Q: The target is a diguanylate cyclase from Pseudomonadota, possibly a single domain of it: MLMIDVDHFKTINDEDGHEAGDRALRGLAQTLGQTVRATDLAGRWGGEEFLVICPETGPGGALTLAETLRGRVEGADFGLPRRVTVSIGVASSHAGIALDALLRDADAALYRAKAAGRNRVATTRPSAEPAG

The starting nanobody, numbered sequentially along its chain, is: QVQLQQSGGGLVQAGGSLRLSCAASGRTFGRISSGWFRQAPGKEREFVGGILLKIGRTTYADSVRGRFTISRDDAKATVYLQMNSLKPEDTAVYYCATLDLSRGFSFGEEIDIWGQGTQVTVSS

In silico complex, binder last:
């Protein structure tokens, strides 16, 4: 599971206008659609927050997908006066984990990515997750 | 398939309150989130607020933060938008939407499930 948030979205709206914010969200949605697999589920649940469910992807594959997405957003030209980036929290299911625990883990990982300086991927266990 | 039925809305004076409801029916077991959007005449649709249904986490647009509150009744599969301290600028058609695990989609035009819309009019 990936929980995705547009970095500094309030700043984009406040300084570049709400049309700029909407363009950033549309560009992110297009990038999501071009990056996720046919078996993946992606959707917007908040103003600048997106969720991706990867039922056929293991923990390493989920990290690879998250970093691919982050890199594509960072490198994309959305036609805006500033570069758009995202922070991504990754949580993977393991034996006995309920959906609500998985969501809490992804949300905590997202918070960690933001606290570490944004424009990055984080997991629930940064010391235990080797690059994939 | 999931269907969303909206209720509430109407005309209210500035400073007043309304509560909107969004009831899900059909296959509701895969719903992850519910969101509220609004569209004023001649403007693009904008996000109002959202909730992660399983953990109750909410988020709000800056324009409504502190005035609007999202809640849910899981037994009724219903999400509510409590709108307080309403302003004329809140006048719009309000839509609820949901992300459902039983459907694959990408964001944008492909948001699977939307309510029919509810008019809210705030008079000065």
């Amino acid at each position: 599971m990936l929980m995705i948030d547009v970095d500094h979205f309030k700043t984009i709206n406040d300084e570049d206008g709400h049309e700029a914010g909407d363009r950033a969200l549309r560009g992110l949605a297009q990038t999501l659609g071009q990056t996720v697999r046919a078996t993946d589920l992606a959707g917007r649940w908040g103003g600048e927050e997106f969720l991706v469910i990867c039922p056929e992807t293991g923990p390493g594959g989920a990290l690879t997908l998250a970093e691919t997405l982050r890199g594509r957003v960072e490198g994309a030209d959305f036609g805006l006066p500033r570069r758009v980036t995202v922070s991504i929290g990754v949580a993977s299911s393991h034996a006995g984990i309920a959906l609500d625990a998985l969501l809490r883990d992804a949300d905590a990982a997202l918070y960690r990515a933001k606290a570490a300086g944004r424009n990055r991927v984080a997991t629930t266990r940064p010391s235990a997750e080797p690059a994939g | 398939q999931v269907q969303l039925q909206q209720s509430g809305g109407g005309l209210v004076q500035a400073g007043g309150s309304l509560r909107l409801s969004c009831a899900a029916s059909g296959r509701t077991f895969g719903r992850i989130s519910s969101g509220w959007f609004r569209q004023a005449p001649g403007k693009e649709r904008e996000f109002v607020g959202g909730i992660l249904l399983k953990i109750g986490r909410t988020t709000y647009a800056d324009s409504v933060r502190g005035r609007f509150t999202i809640s849910r009744d899981d037994a009724k599969a219903t999400v509510y938008l409590q709108m307080n301290s309403l302003k004329p600028e809140d006048t719009a058609v309000y839509y609820c939407a949901t992300l459902d695990l039983s459907r694959g989609f990408s964001f944008g035009e492909e948001i699977d499930i939307w309510g029919q819309g509810t008019q809210v009019t705030v008079s000065s």

A: All structures and outcomes here come from computed predictions of the interface, not from measurements.

Q: Does mutating the binder's phenylalanine 105 to glycine, in CDR3, make it bind more tightly or more loosely?

A: More loosely, by prediction. Neither the starting design nor the mutant has a reliable placement on the target, so no contact explains the drop. The starting design remains the current lead.

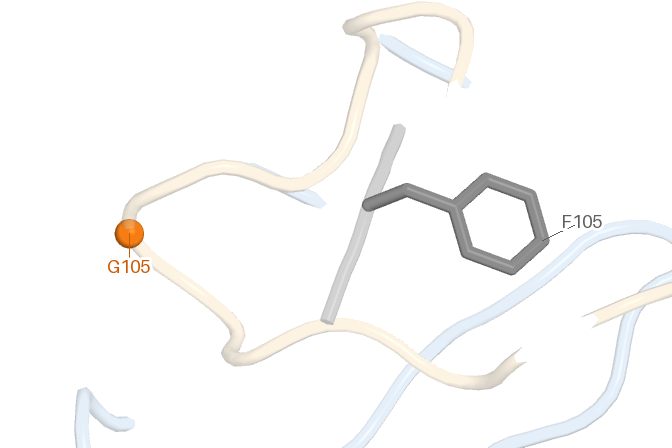
Phenylalanine 105 to glycine is overlaid on the new pose, old in gray and new in orange, with no target residue (otherwise blue) near enough to draw. These views use one predicted model apiece and draw its polar contacts as dashes; the description keeps to bonds found in a majority of the models.

Q: With lysine 54 to arginine in CDR2 and phenylalanine 105 to arginine, does the mutant retain less affinity than the current lead?

A: No, its predicted affinity is about the same. The pose stays too uncertain to compare contacts, and neither mutation is kept.

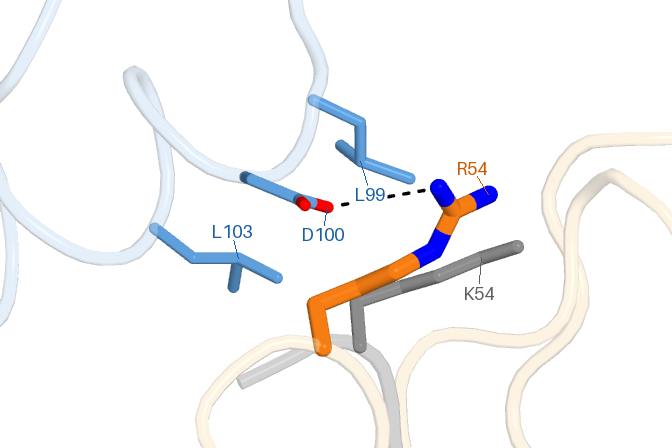
Lysine 54 to arginine is shown with the target's Leu99, Asp100 and Leu103.

Q: What is the expected effect of isoleucine 55 to leucine in CDR2 with glycine 108 to serine in CDR3?

A: They are expected to diminish binding. One moves a side-chain branch and the other adds a small polar group, but without a dependable pose the cause is unclear. Both are dropped.

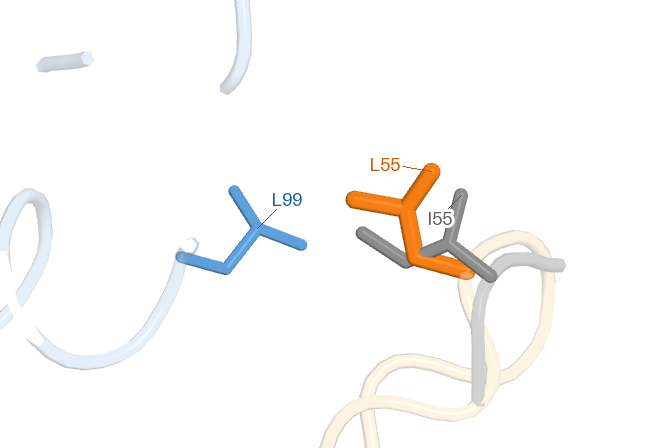
Isoleucine 55 to leucine is overlaid on the new pose beside the target's Leu99.

Q: What is the effect of four CDR3 mutations together: phenylalanine 105 to arginine, serine 106 to alanine, glycine 108 to phenylalanine and aspartate 112 to asparagine?

A: Positive, in the prediction, and this mutant becomes the current lead. A well-defined pose now appears. The binder's Phe108 rests against the target's Ala29, Leu32 and Ala42, and its Arg105 against target Ala38. Binder Ala106 and Asn112 just graze target Ala42 and Arg44, respectively. An aromatic ring plausibly covers that nonpolar patch as glycine cannot, though no mutation can be credited alone.

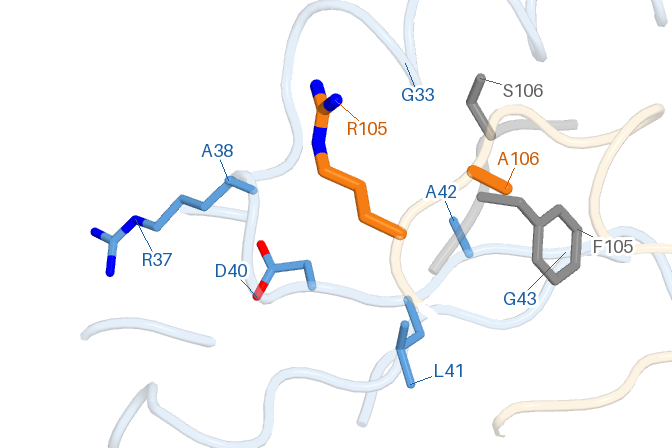
Phenylalanine 105 to arginine and serine 106 to alanine are shown with target residues including Arg37, Ala38, Asp40 and Ala42.

Q: Is binding impaired by leucine 52 to histidine, in CDR2?

A: Yes, predicted binding is severely impaired. The binder's Leu52 nestles against the target's Met3 and Trp45, whereas the mutant has no settled pose. A polar ring probably suits those hydrophobic neighbors poorly, and leucine stays.

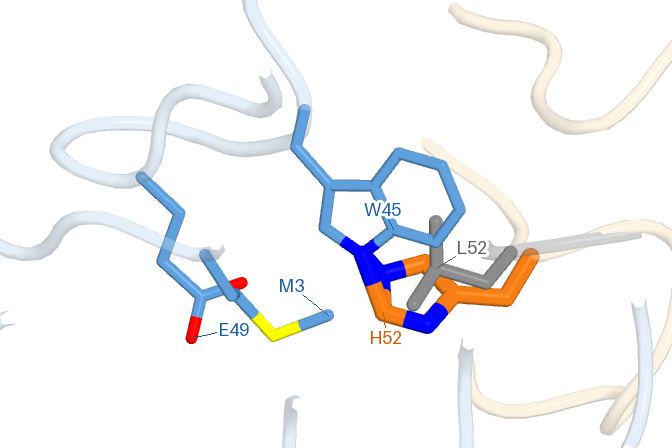
Leucine 52 to histidine is shown with the target's Met3, Trp45 and Glu49.

Q: Which direction does binding move with asparagine 112 to leucine?

A: Sharply downward, as modelled, so asparagine stays. The binder's Asn112 only brushes the target's Arg44, yet with leucine the pose becomes unreliable. So light a contact does not explain so large a loss.

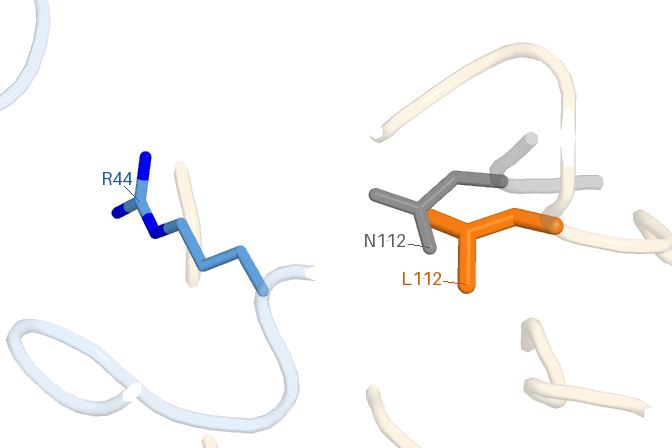
Asparagine 112 to leucine is shown beside the target's Arg44.

Q: With glycine 50 to asparagine in CDR2 and arginine 105 to glutamine, is binding tighter or looser?

A: Far looser, by prediction, and neither is kept. In the current lead, Gly50 lightly touches target Trp45 and Arg105 lies against target Ala38; the mutant cannot be placed with confidence. Asparagine may crowd the tryptophan, or glutamine may lose arginine's reach, but the effects cannot be separated.

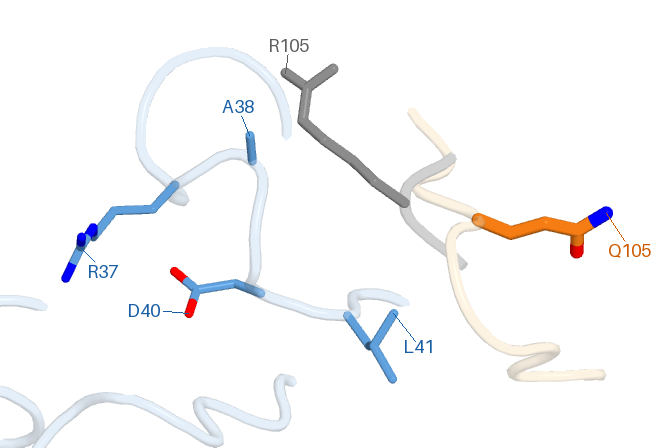
Arginine 105 to glutamine is shown with the target's Arg37, Ala38, Asp40 and Leu41.

Q: Does a mutant with lysine 54 to arginine and, in CDR3, glycine 104 to arginine retain less affinity?

A: No, it is predicted to hold more, and it becomes the current lead. Like the lysine, binder Arg54 sits against the target's Leu99, Asp100 and Leu103, but it adds a salt bridge to Asp100. Binder position 104 trades a faint contact with target Leu41 for faint ones with Ala38 and Thr39. The salt bridge is a plausible contributor, although it is not isolated, and the earlier mutant carrying Arg54 shows no gain.

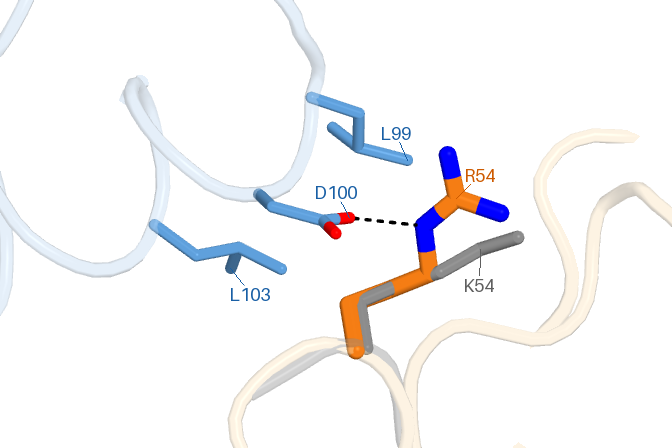
Lysine 54 to arginine appears beside the target's Leu99, Asp100 and Leu103.

Q: What is expected from leucine 99 to asparagine with leucine 101 to methionine, both in the binder's CDR3?

A: They are expected to diminish binding, so both leucines stay. Binder Leu99 fits against target Gly43 and Leu51, while asparagine merely skims Gly43. Binder Met101 presses on target Leu41 and Ile53, where leucine only grazes those residues and the target's own Leu99. Lost hydrophobic contact at binder position 99 may outweigh the closer fit at 101.

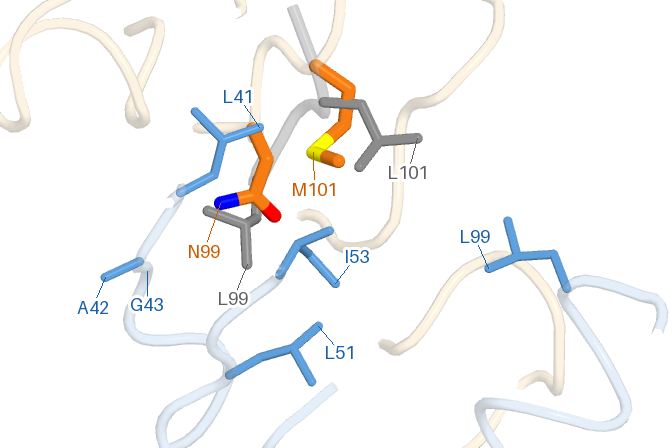
Leucine 99 to asparagine and leucine 101 to methionine are shown with target residues including Leu41, Gly43, Leu51 and Ile53.

Q: What is the effect of threonine 59 to alanine in CDR2 with leucine 99 to glutamate?

A: Strongly negative, as computed, and both are discarded. The current lead sets Thr59 against target Trp45 and its Leu99 against target Gly43 and Leu51; the mutant has no trustworthy pose. Alanine offers the tryptophan less surface, and glutamate brings charge to a nonpolar spot, so either could be responsible.

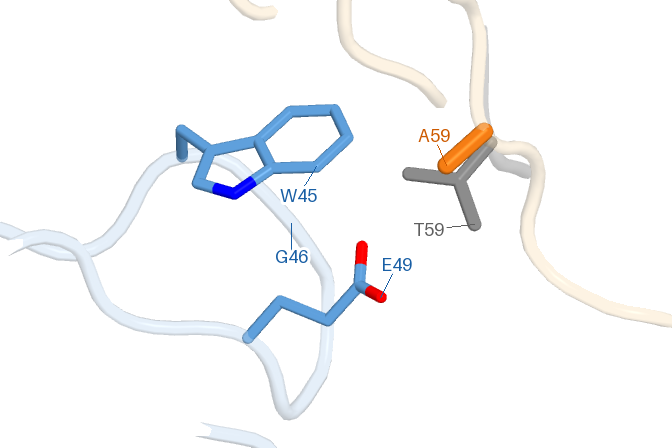
Threonine 59 to alanine is shown with the target's Trp45, Gly46 and Glu49.

Q: Is binding impaired by isoleucine 55 to glutamate with asparagine 112 to glutamate?

A: Yes, greatly, in the prediction, and the current lead stands. Binder Ile55 lies along the target helix at Asp100, Leu103 and Arg104, and binder Asn112 brushes target Arg44. With the glutamates, the placement is uncertain. Losing hydrophobic surface and adding negative charge near Asp100 could hurt, but position 112 may also contribute.

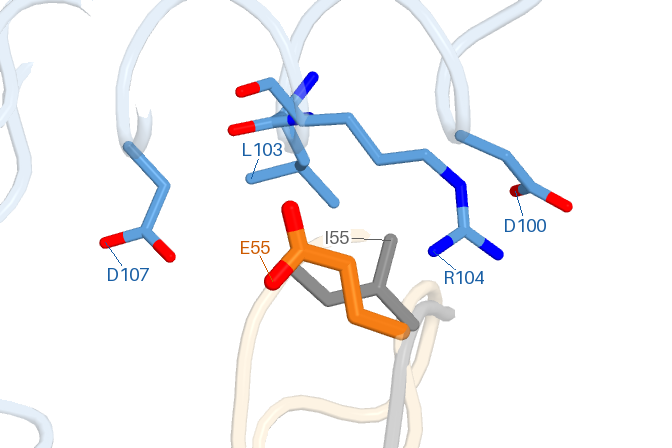
Isoleucine 55 to glutamate is overlaid on the earlier pose with the target's Asp100, Leu103, Arg104 and Asp107.

Q: Which way does binding move with isoleucine 55 to valine alone?

A: Steeply downward, by prediction, so isoleucine stays. Its fit against the target's Asp100, Leu103 and Arg104 gives way to an unresolved pose. Valine is also hydrophobic and branched but is one carbon smaller, which suggests that this site depends on exact reach and shape.

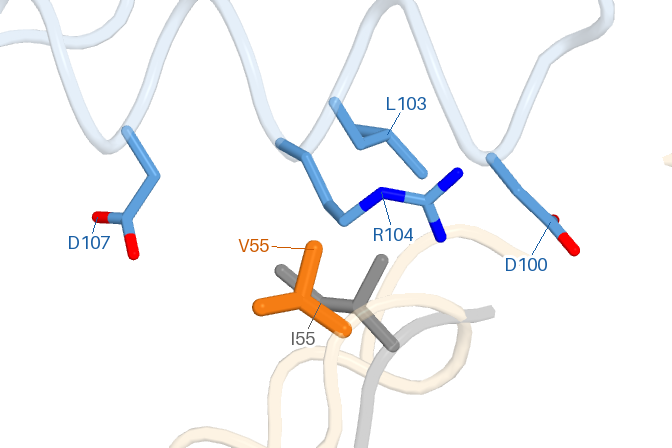
Isoleucine 55 to valine is shown with the target's Asp100, Leu103, Arg104 and Asp107.

Q: Does isoleucine 111 to glycine, in CDR3, give tighter or looser binding?

A: Far tighter, as modelled, and this mutant becomes the current lead. Binder Ile111 leans on target Gly43, while glycine makes no lasting target contact. The gains appear elsewhere: binder Arg104 forms a backbone-to-backbone hydrogen bond with target Ala42, binder Ile55 reaches target Asp107, and Ile32 in CDR1 shifts from target Leu51 to Leu41. Less bulk or more flexibility may let CDR3 settle along the target's strand.

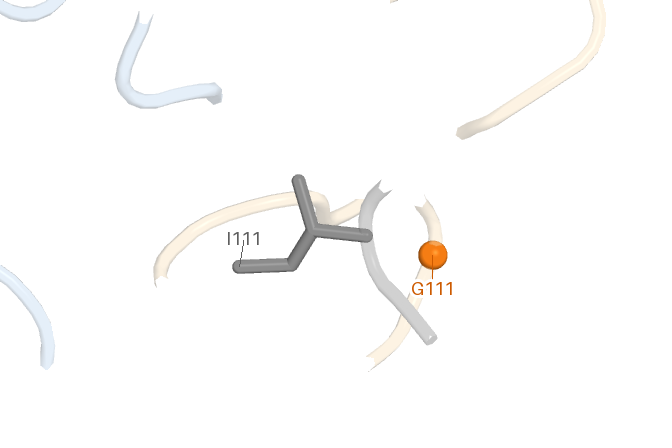
Isoleucine 111 to glycine is overlaid on the new pose, with no target residue close enough to draw.

Q: With arginine 57 to tyrosine in CDR2 and phenylalanine 108 to isoleucine, does the binder retain less affinity?

A: Yes, much less is predicted, and neither is kept. Binder Arg57 lies against target Trp45 and Asp107 and forms salt bridges with Glu49 and Asp107. Binder Phe108, in the current lead, contacts target Leu25, Arg26 and Arg44. The mutant lacks a clear pose. Tyrosine cannot form those salt bridges and isoleucine lacks the broad ring, so either loss may matter.

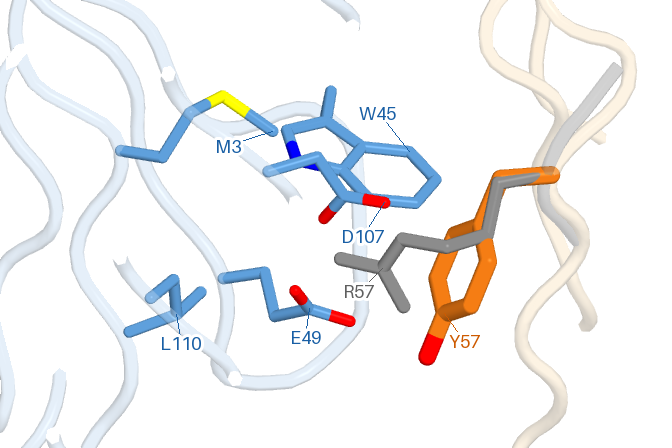
Arginine 57 to tyrosine is overlaid on the earlier pose with target residues including Trp45, Glu49 and Asp107.

Q: What is the expected effect of isoleucine 32 to leucine, arginine 57 to leucine, arginine 104 to leucine and phenylalanine 107 to tyrosine, across the three CDRs?

A: They are expected to diminish binding greatly, and all are dropped. In the current lead, Ile32 touches target Leu41, Arg57 pairs with target Glu49 and Asp107, and Arg104 bonds through its backbone to target Ala42. Binder Phe107 sits among the target's Ala29, Leu32, Ala42, Gly43 and Phe50. No convincing pose survives the mutations. Lost salt bridges or a hydroxyl in that nonpolar pocket are plausible causes, though neither is isolated.

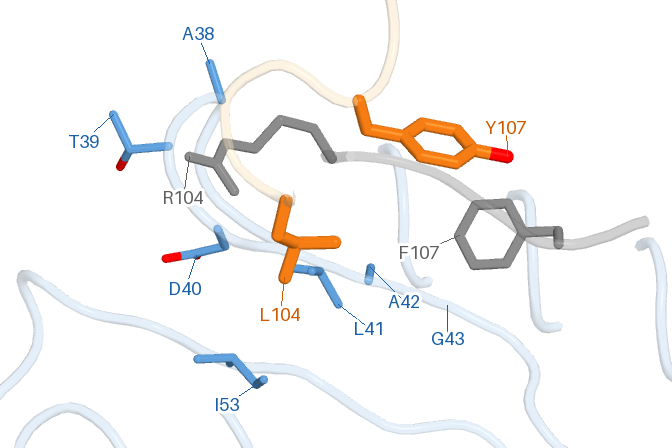
Phenylalanine 107 to tyrosine and arginine 104 to leucine are overlaid on the earlier pose with target residues including Leu41, Ala42 and Gly43.

Q: Which design comes out best overall?

A: The one that adds isoleucine 111 to glycine to the mutations already kept. It carries Arg54, Arg104, Arg105, Ala106, Phe108, Gly111 and Asn112, has a confidently modelled interface, and is predicted to bind far better than the start. Its sequence is: QVQLQQSGGGLVQAGGSLRLSCAASGRTFGRISSGWFRQAPGKEREFVGGILLRIGRTTYADSVRGRFTISRDDAKATVYLQMNSLKPEDTAVYYCATLDLSRRRAFFEEGNIWGQGTQVTVSS

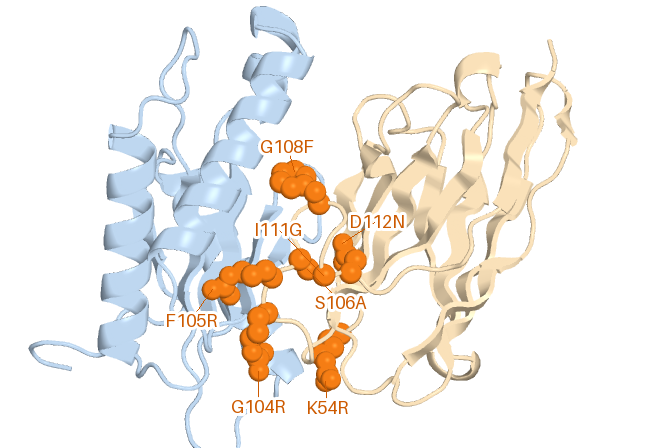
The whole final complex shows the target in pale blue and the binder in pale orange, with side chains that differ from the start as orange spheres.

Q: What does this target want from a binder?

A: The predictions favor a CDR3 lying along the target's strand from Leu41 to Arg44. Binder Arg104 and Ala106 make backbone hydrogen bonds there, and binder Arg105 bonds to the backbone of target Arg37 and Asp40. Aromatic Phe107 and Phe108 on the binder meet the neighboring helix, while its hydrophobic Leu99 covers target Gly43 and Leu51. Glycine at binder position 111 is much preferred to isoleucine, despite making no steady contact itself.

In CDR2, they favor hydrophobic Leu52 against target Met3 and Trp45, Thr59 beside that tryptophan, and Ile55 on the helix around target Leu103. Arginines at binder positions 54 and 57 complement the target's acidic Asp100, Glu49 and Asp107. In the framework, Phe47 meets target Gly46 and Gly47, and Asp62 pairs with target Lys10 while lying near the like-charged Asp14, though no mutant probes either position.

The clearest things to avoid in the binder are histidine at 52, valine at 55 and leucine at 112, each predicted to be very costly alone. The predictions also disfavor polar or acidic residues at 99, glutamate at 55, and replacing Arg57 or either CDR3 phenylalanine, but that evidence comes only from combined mutations.